Substitutions in a minibinder against ThiS

The target is the thiamine biosynthesis protein ThiS from Clostridia, possibly a single domain of it: MEVTIRATGIVRDYFPPGQDRITVRLDRPLTVKEILVEKLGINPDVLMAVLVDGRYRSRDYVLAGGEEITLVPPLGGG

The starting design is a helical minibinder of 84 residues: HVEEMMRRIAQGYRDYLRDPAALERRLALLQRRASGRLARQLYRRLSEFVNANPDRMGEGSPLALFVFRVMSELSQIMDEKAGQ

This is the structural model for those sequences.
């Protein structure tokens, strides 16, 4: 199972150079927080918000595969 | 110019409350119309609003969803139209 993660602004710095979208493979259902920390090394607290399939969700939302996740950059990251 | 666009975003939220499909139309208009510089200014203003109103930004809030969807679009515009 897989999820797609999109980032803009300074959050893209956690992605490989030149990429604003990555696919992350899940061995089991994971929360948004778990994916950010374990797969990407992103501190979830730096994000303004997380959107899952265009809906505003907490970092505790459990991902089952097939979701598109959008990371909203932090305040002041101009 | 920024103040006018902020007023239009506020009107967009009121429209969204009546018709959830209006959000997608608002996002499409922003993508077509906003320069990278305008998008950055609007993003900053919306970020200030979020920071000043934490009690209105809870999960499940229609205001939070609307605001964060608009901010996400603006951030994408800033990336795509950098230097415009």
């Amino acid at each position: 199972m897989e999820v797609t993660i999109r980032a803009t602004g300074i959050v893209r710095d956690y992605f490989p150079p030149g990429q604003d979208r990555i696919t992350v493979r899940l061995d089991r259902p994971l929360t948004v927080k778990e994916i950010l920390v374990e797969k990407l090394g992103i501190n979830p607290d730096v994000l303004m918000a997380v959107l899952v399939d265009g809906r505003y969700r907490s970092r505790d939302y459990v991902l089952a595969g097939g979701e598109e996740i959008t990371l909203v950059p932090p305040l002041g990251g101009g | 110019h920024v103040e006018e666009m902020m007023r239009r975003i506020a009107q967009g939220y009121r429209d969204y409350l009546r018709d959830p499909a209006a959000l997608e139309r608002r996002l499409a208009l922003l993508q077509r119309r906003a320069s990278g510089r305008l998008a950055r200014q609007l993003y900053r203003r919306l970020s200030e609003f979020v920071n000043a109103n934490p009690d209105r930004m809870g999960e499940g809030s229609p205001l939070a969803l609307f605001v964060f969807r608009v901010m996400s679009e603006l951030s994408q515009i800033m990336d795509e139209k950098a230097g415009q």

The site on the target includes strand residues R6, M48, A49, L51, T70 and V72, a largely nonpolar group. Around them lie the helix residue R12 and loops carrying T8 and G9, G54 through S58, Y61, and P73 through L75. All structures and binding effects described here are computed rather than measured.

Each step makes one or more substitutions in the best binder so far, called the incumbent. Residues belong to the binder unless marked as the target's.

The first step is D79T, in helix 4. The starting design cannot be placed reliably on the target, so the partners of D79 are unknown. With D79T, predicted binding suffers. The variant has no reliable placement either, leaving the cost of removing this charge unexplained.

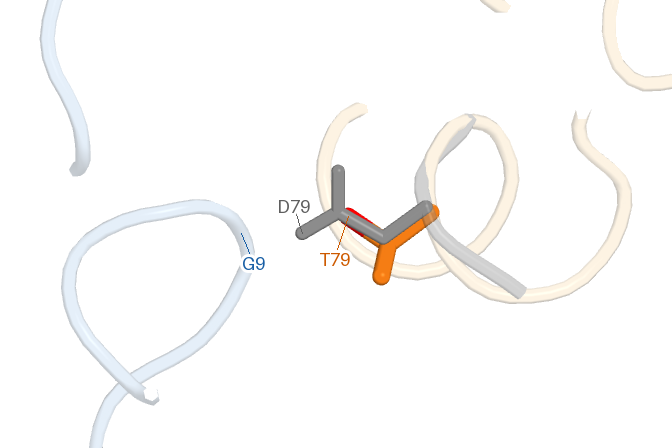
D79T near target G9, with the old binder laid onto the new pose, the old side chain in gray, the new one in orange and the target's residues in blue. In every panel, a dashed line is a polar contact in that particular model; a bond that most other predictions lack is treated as absent in the text.

S75M replaces a small polar residue of helix 4, also without assignable contacts, with a long nonpolar one. The modelled interaction loses strength against the incumbent. The pose remains too uncertain to suggest why.

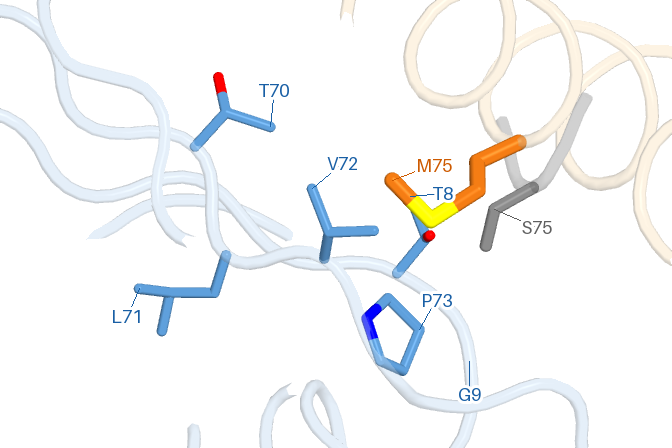
S75M with target T8, G9 and T70 through P73.

S72F and Q76F put two aromatic rings a turn apart on helix 4, where the old residues have no known partners. As a result of the pair, predicted affinity roughly holds, and the starting design stays. This variant does have an interpretable pose: F72 lies against target R6, A7, T8, T70, L71 and V72, and F76 against target T8 and D20. Broad contact alone evidently need not make a better design.

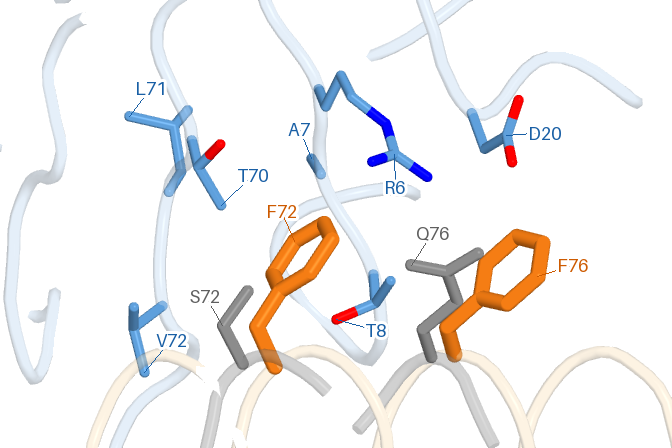
S72F and Q76F with target R6 through T8, D20 and T70 through V72.

S75H and Q76D bring an imidazole and an acid to the same stretch, again with no earlier contacts for comparison. In the prediction, the mutant looks like a step backward. It settles into no dependable pose, and the two effects cannot be separated.

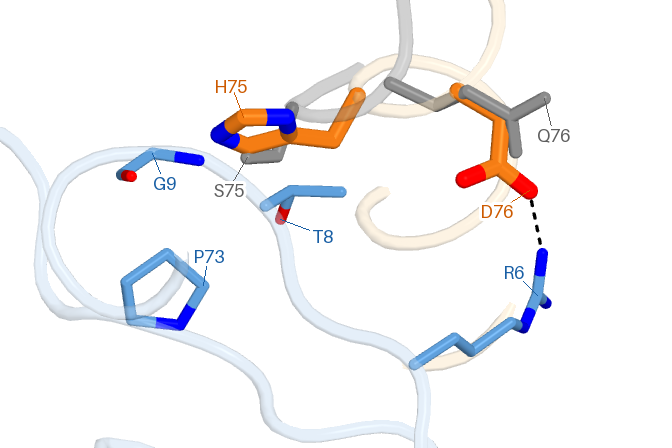
S75H and Q76D with target R6, T8, G9 and P73.

M57I, in the loop before helix 4, is combined with S75M; neither old residue has defined partners. With both in place, the binder is predicted to underperform the incumbent. Its placement is uncertain, and since S75M is unfavorable alone, little can be concluded about isoleucine.

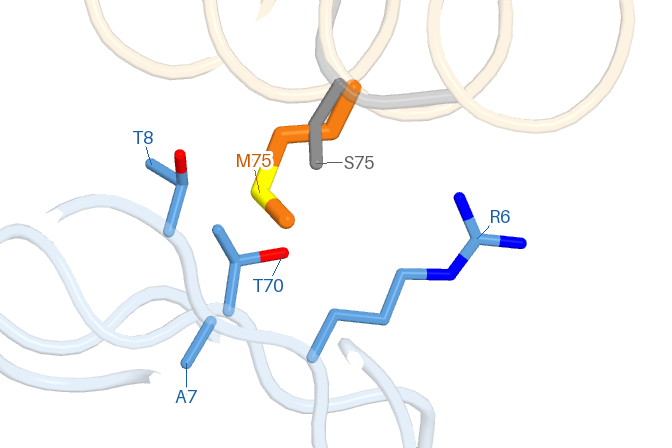
S75M near target R6, A7, T8 and T70, with the old binder laid onto the new pose.

L65Q exchanges a helix 4 leucine, its contacts unknown, for a polar amide. Here predicted binding improves greatly, and the variant becomes the incumbent. Q65 hydrogen bonds to the backbone of target G54 and Y56 and rests against target R55. An amide can both donate and accept hydrogen bonds, which a leucine side chain cannot, so it probably fixes the helix in register with this loop.

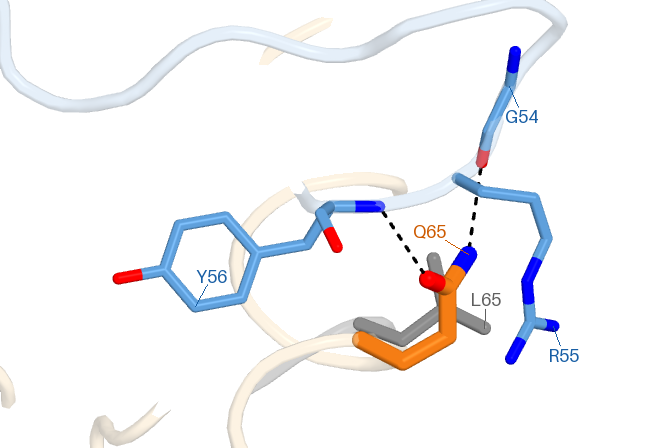
L65Q with target G54, R55 and Y56.

M57T and G58V alter the binder's loop, where M57 makes a backbone hydrogen bond to target Y56 and G58 grazes the same residue. The computed interaction loses strength against the incumbent. Both new residues only brush target Y56, and the hydrogen bond is gone. Two adjacent beta-branched side chains may restrict the loop's shape, although either could be responsible.

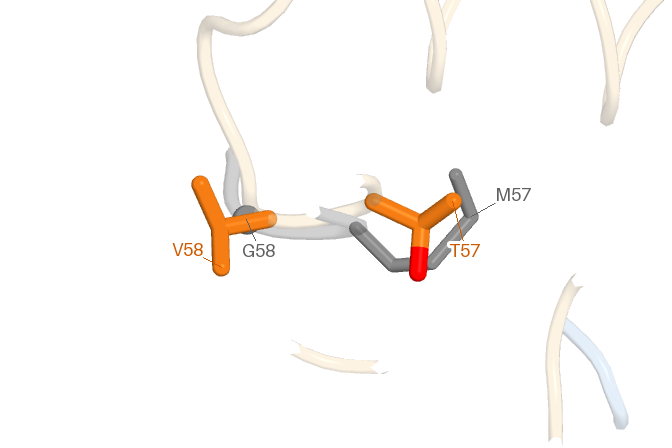
M57T and G58V, with no target residue close enough to be drawn.

R69Y replaces a helix 4 arginine in marginal contact with target L51 and G54. As a result, predicted affinity decreases. The tyrosine sits against target G54, so the contacts offer no clear reason for the loss.

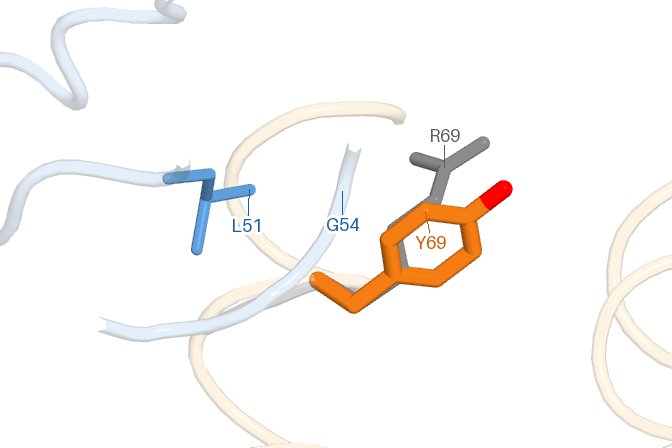
R69Y with target L51 and G54.

S47T in helix 3 comes together with S72D in helix 4. S47 lies against target L75, while S72 just reaches target L51, T70 and V72. The double mutant looks like an improvement in the model, and both substitutions are carried forward. T47 contacts target M48 as well as L75, and D72 forms a salt bridge with target R6. An added methyl group suits nonpolar neighbors and an acid suits arginine, but the gain cannot be assigned to either alone.

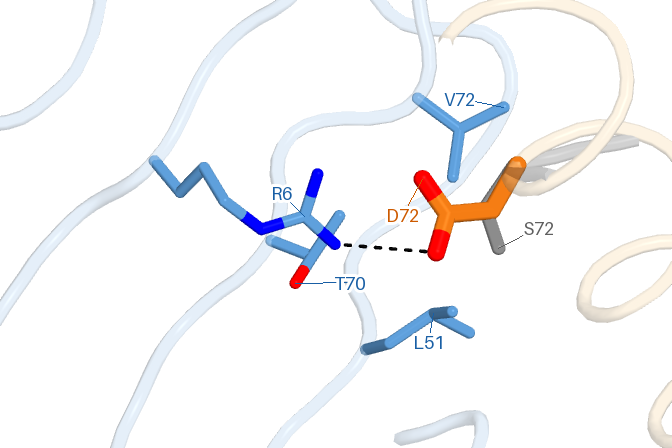
S72D with target R6, L51, T70 and V72.

M71F changes a helix 4 methionine that leans on target M48. With M71F in place, the binder is predicted to underperform the incumbent by a wide margin. F71 still meets target M48, but V50 no longer does. The hydrogen bonds from M57 to target Y56 and from Q65 to target G54 also disappear, though Q65 gains packing against target Y56. The rigid ring probably shifts the binder where flexible methionine can adapt.

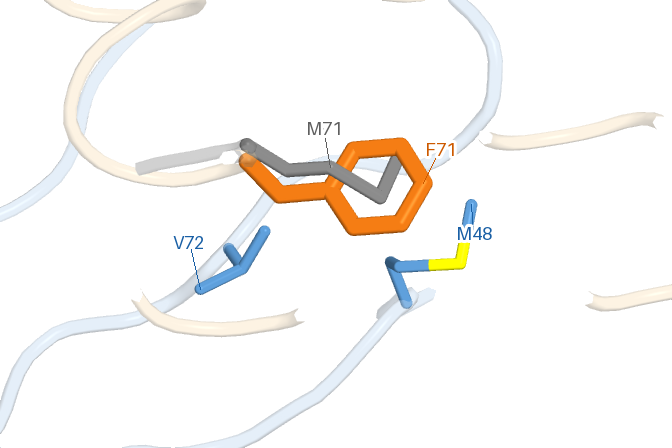
M71F with target M48 and V72.

R40Y, in helix 3, replaces an arginine that skims target G78. Predicted binding is essentially unaffected, and the incumbent stays. Y40 lies against target L75, a contact that seems to add little, perhaps because other helix 3 residues already cover that leucine.

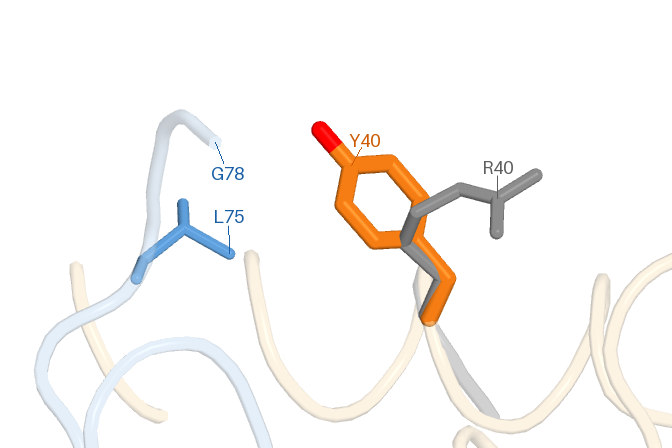
R40Y with target L75 and G78.

Q76D is now tried alone, at a helix 4 position lightly touching target R6 and T8. The modelled interaction loses strength against the incumbent, even though D76 forms a salt bridge with target R6. That arginine already pairs with D72 in the incumbent. Another acid between D72 and D79 may cost more in repulsion and lost hydration than it returns.

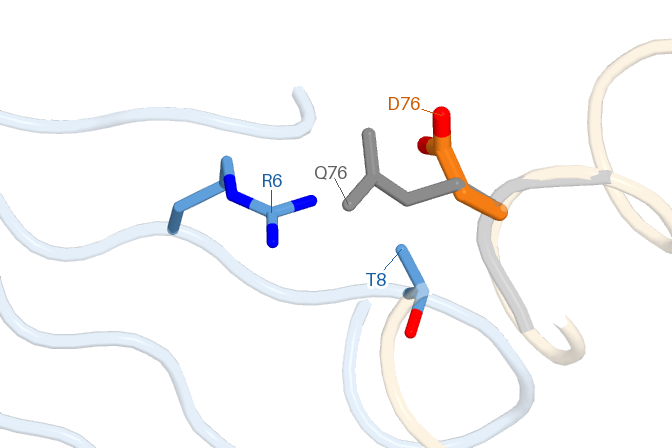
Q76D with target R6 and T8.

M71I puts a branched side chain in place of the methionine against target M48. As a result, computed affinity decreases sharply. I71 loses that partner and only grazes target V72. Y43 and R44 come away from target L75, and Q65 loses its bond to target G54. New contacts, including a hydrogen bond from Y43 to the backbone of target P74 and a salt bridge from E59 to target R57, do not compensate. Together with M71F, this suggests that position 71 depends on a long, unbranched shape as well as hydrophobicity.

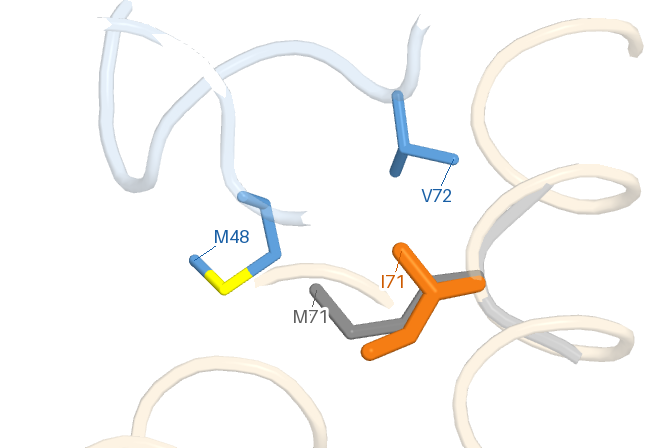
M71I with target M48 and V72.

R44Q and F68L shorten two side chains: R44 in helix 3 rests on target L75, and F68 in helix 4 covers target M48, A49 and Y56. As modelled, the mutant looks like a step backward. Q44 scarcely reaches target L75, while L68 keeps the partners of F68. Again E59 pairs with target R57 and Q65 loses target G54. Reduced buried surface at either substituted position is a plausible cause.

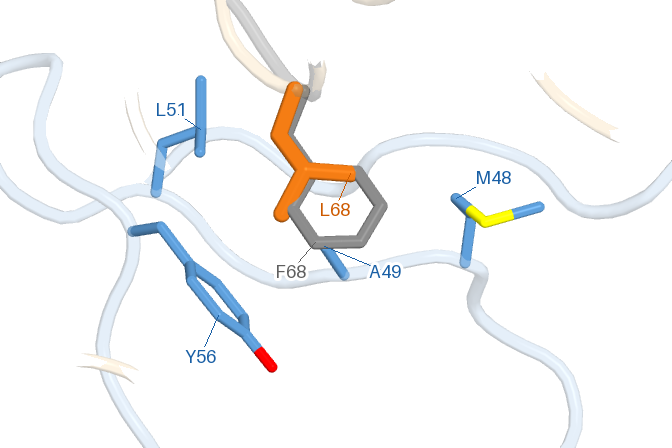
F68L with target M48, A49, L51 and Y56.

G58V and Q76Y enlarge two residues with only glancing contacts, G58 to target Y56 and Q76 to target R6 and T8. With these in place, the binder is expected to underperform the incumbent. V58 and Y76 remain at the fringe of target Y56 and T8, respectively, although E59 gains its salt bridge to target R57. The added bulk finds little to hold, and losing glycine may strain the loop, as both variants containing G58V fare worse.

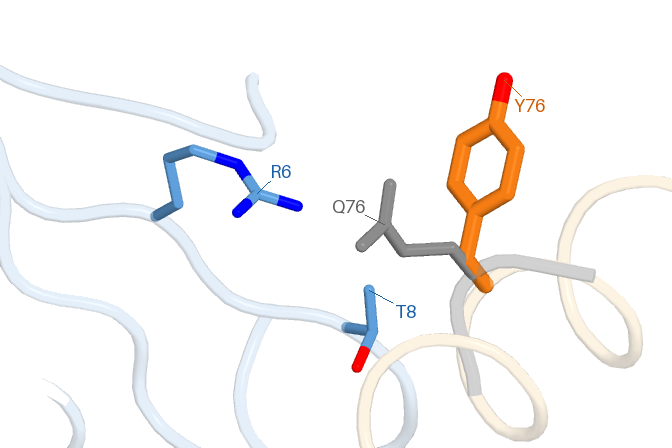
Q76Y with target R6 and T8.

Q65M and D79S change opposite ends of helix 4. Q65 bonds to the backbone of target G54 and Y56; D79 contacts target T8, bonds to the backbone of target G9 and pairs with target R12. Predicted binding suffers severely, and the binder can no longer be placed with confidence. Both residues may be polar anchors, but their shares of the loss are unresolved.

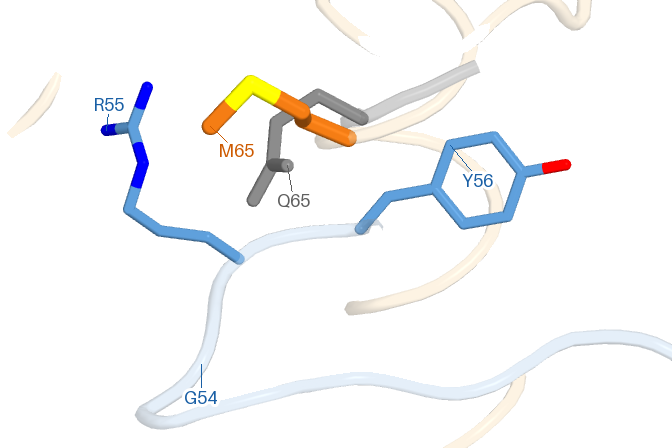
Q65M with target G54, R55 and Y56.

F49L and N51R in helix 3 accompany A82P in the terminal loop. None of the old residues touches the target consistently. The predicted interaction gains strength over the incumbent, and all three are kept. The new residues make no lasting target contact either. Elsewhere, E59 pairs with target R57, and Q65 gives up target G54 and R55 to lie against target Y56, keeping its backbone bond there. An indirect effect on the binder's shape is possible, but similar contact changes occur in poorer variants and do not explain the gain.

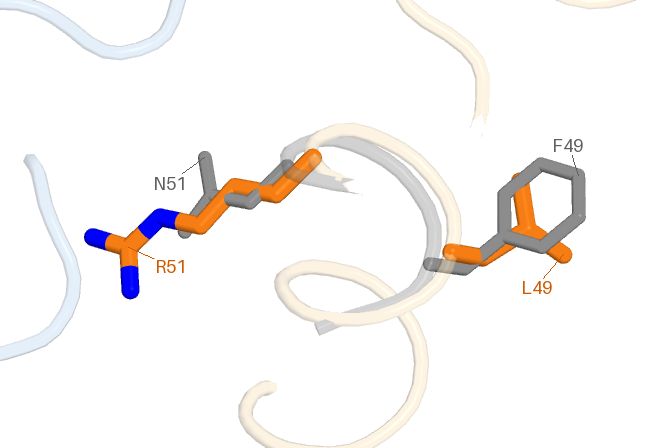
N51R and F49L, with no target residue close enough to be drawn.

Q65E and D72E come next. Q65 bonds to and lies against target Y56, while D72 pairs with target R6 and contacts target L51. As a result of the pair, predicted affinity decreases steeply. Yet both glutamates keep these contacts, E65 adds a salt bridge to target R55, and E72 reaches target T70 and V72. Meanwhile E59 trades its salt bridge with target R57 for contact with target S58. Losing the amide's hydrogen bond donor or lengthening the acid might be responsible; the contacts do not settle it.

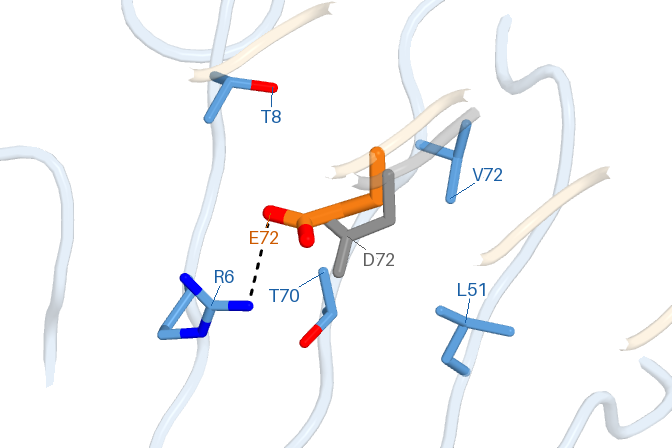
D72E with target R6, T8, L51, T70 and V72.

Q65W puts a large indole in place of the amide bonded to target Y56. In the prediction, the mutant looks like a large step backward. W65 lies on target R55 and Y56 without the backbone hydrogen bond. M57 also loses its bond to target Y56, and V50 parts from target M48. Bulk apparently cannot replace a well-placed polar group here.

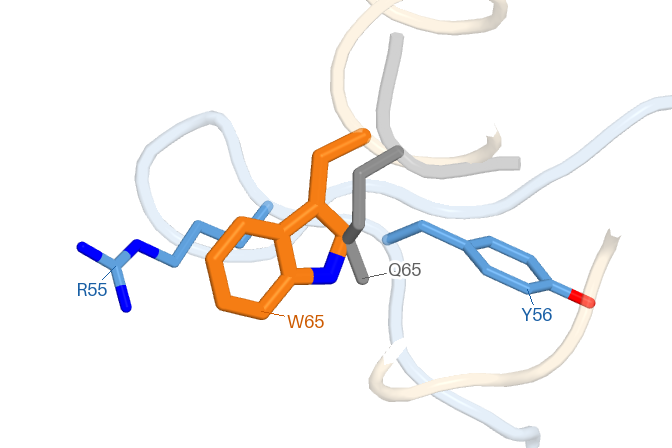
Q65W with target R55 and Y56.

The best design overall carries S47T, F49L, N51R, L65Q, S72D and A82P. It has a confidently modelled interface and is predicted to bind far better than the start.

Its sequence is: HVEEMMRRIAQGYRDYLRDPAALERRLALLQRRASGRLARQLYRRLTELVRANPDRMGEGSPLAQFVFRVMDELSQIMDEKPGQ

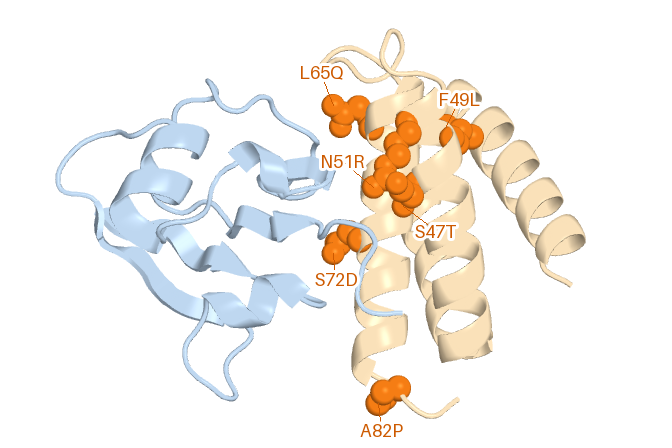
The final complex, with the target in pale blue, the binder in pale orange and the side chains that differ from the start as orange spheres.

Against this target, the predictions favor a helix with a nonpolar center and polar anchors on both sides. The clearest preference is glutamine at position 65, bonding to the backbone of target Y56. Methionine at 71 and probably an aromatic ring at 68 suit the patch around target M48, supported by T47 and V50, while Y43 and R44 cover target L75. Aspartates at 72 and 79 meet target R6 and R12, and a small polar S75 bonds to target T8. The loop appears best left with M57, G58 and E59 alongside target Y56 through S58.

The predictions disfavor a ring or a branch at 71, nonpolar or bulky residues at 65, larger residues at 75, an extra acid at 76 and beta-branching in the loop, although the evidence on the loop comes only from combined substitutions. A new salt bridge or packing contact is not enough by itself, and the largest predicted losses accompany disturbance of contacts already in place.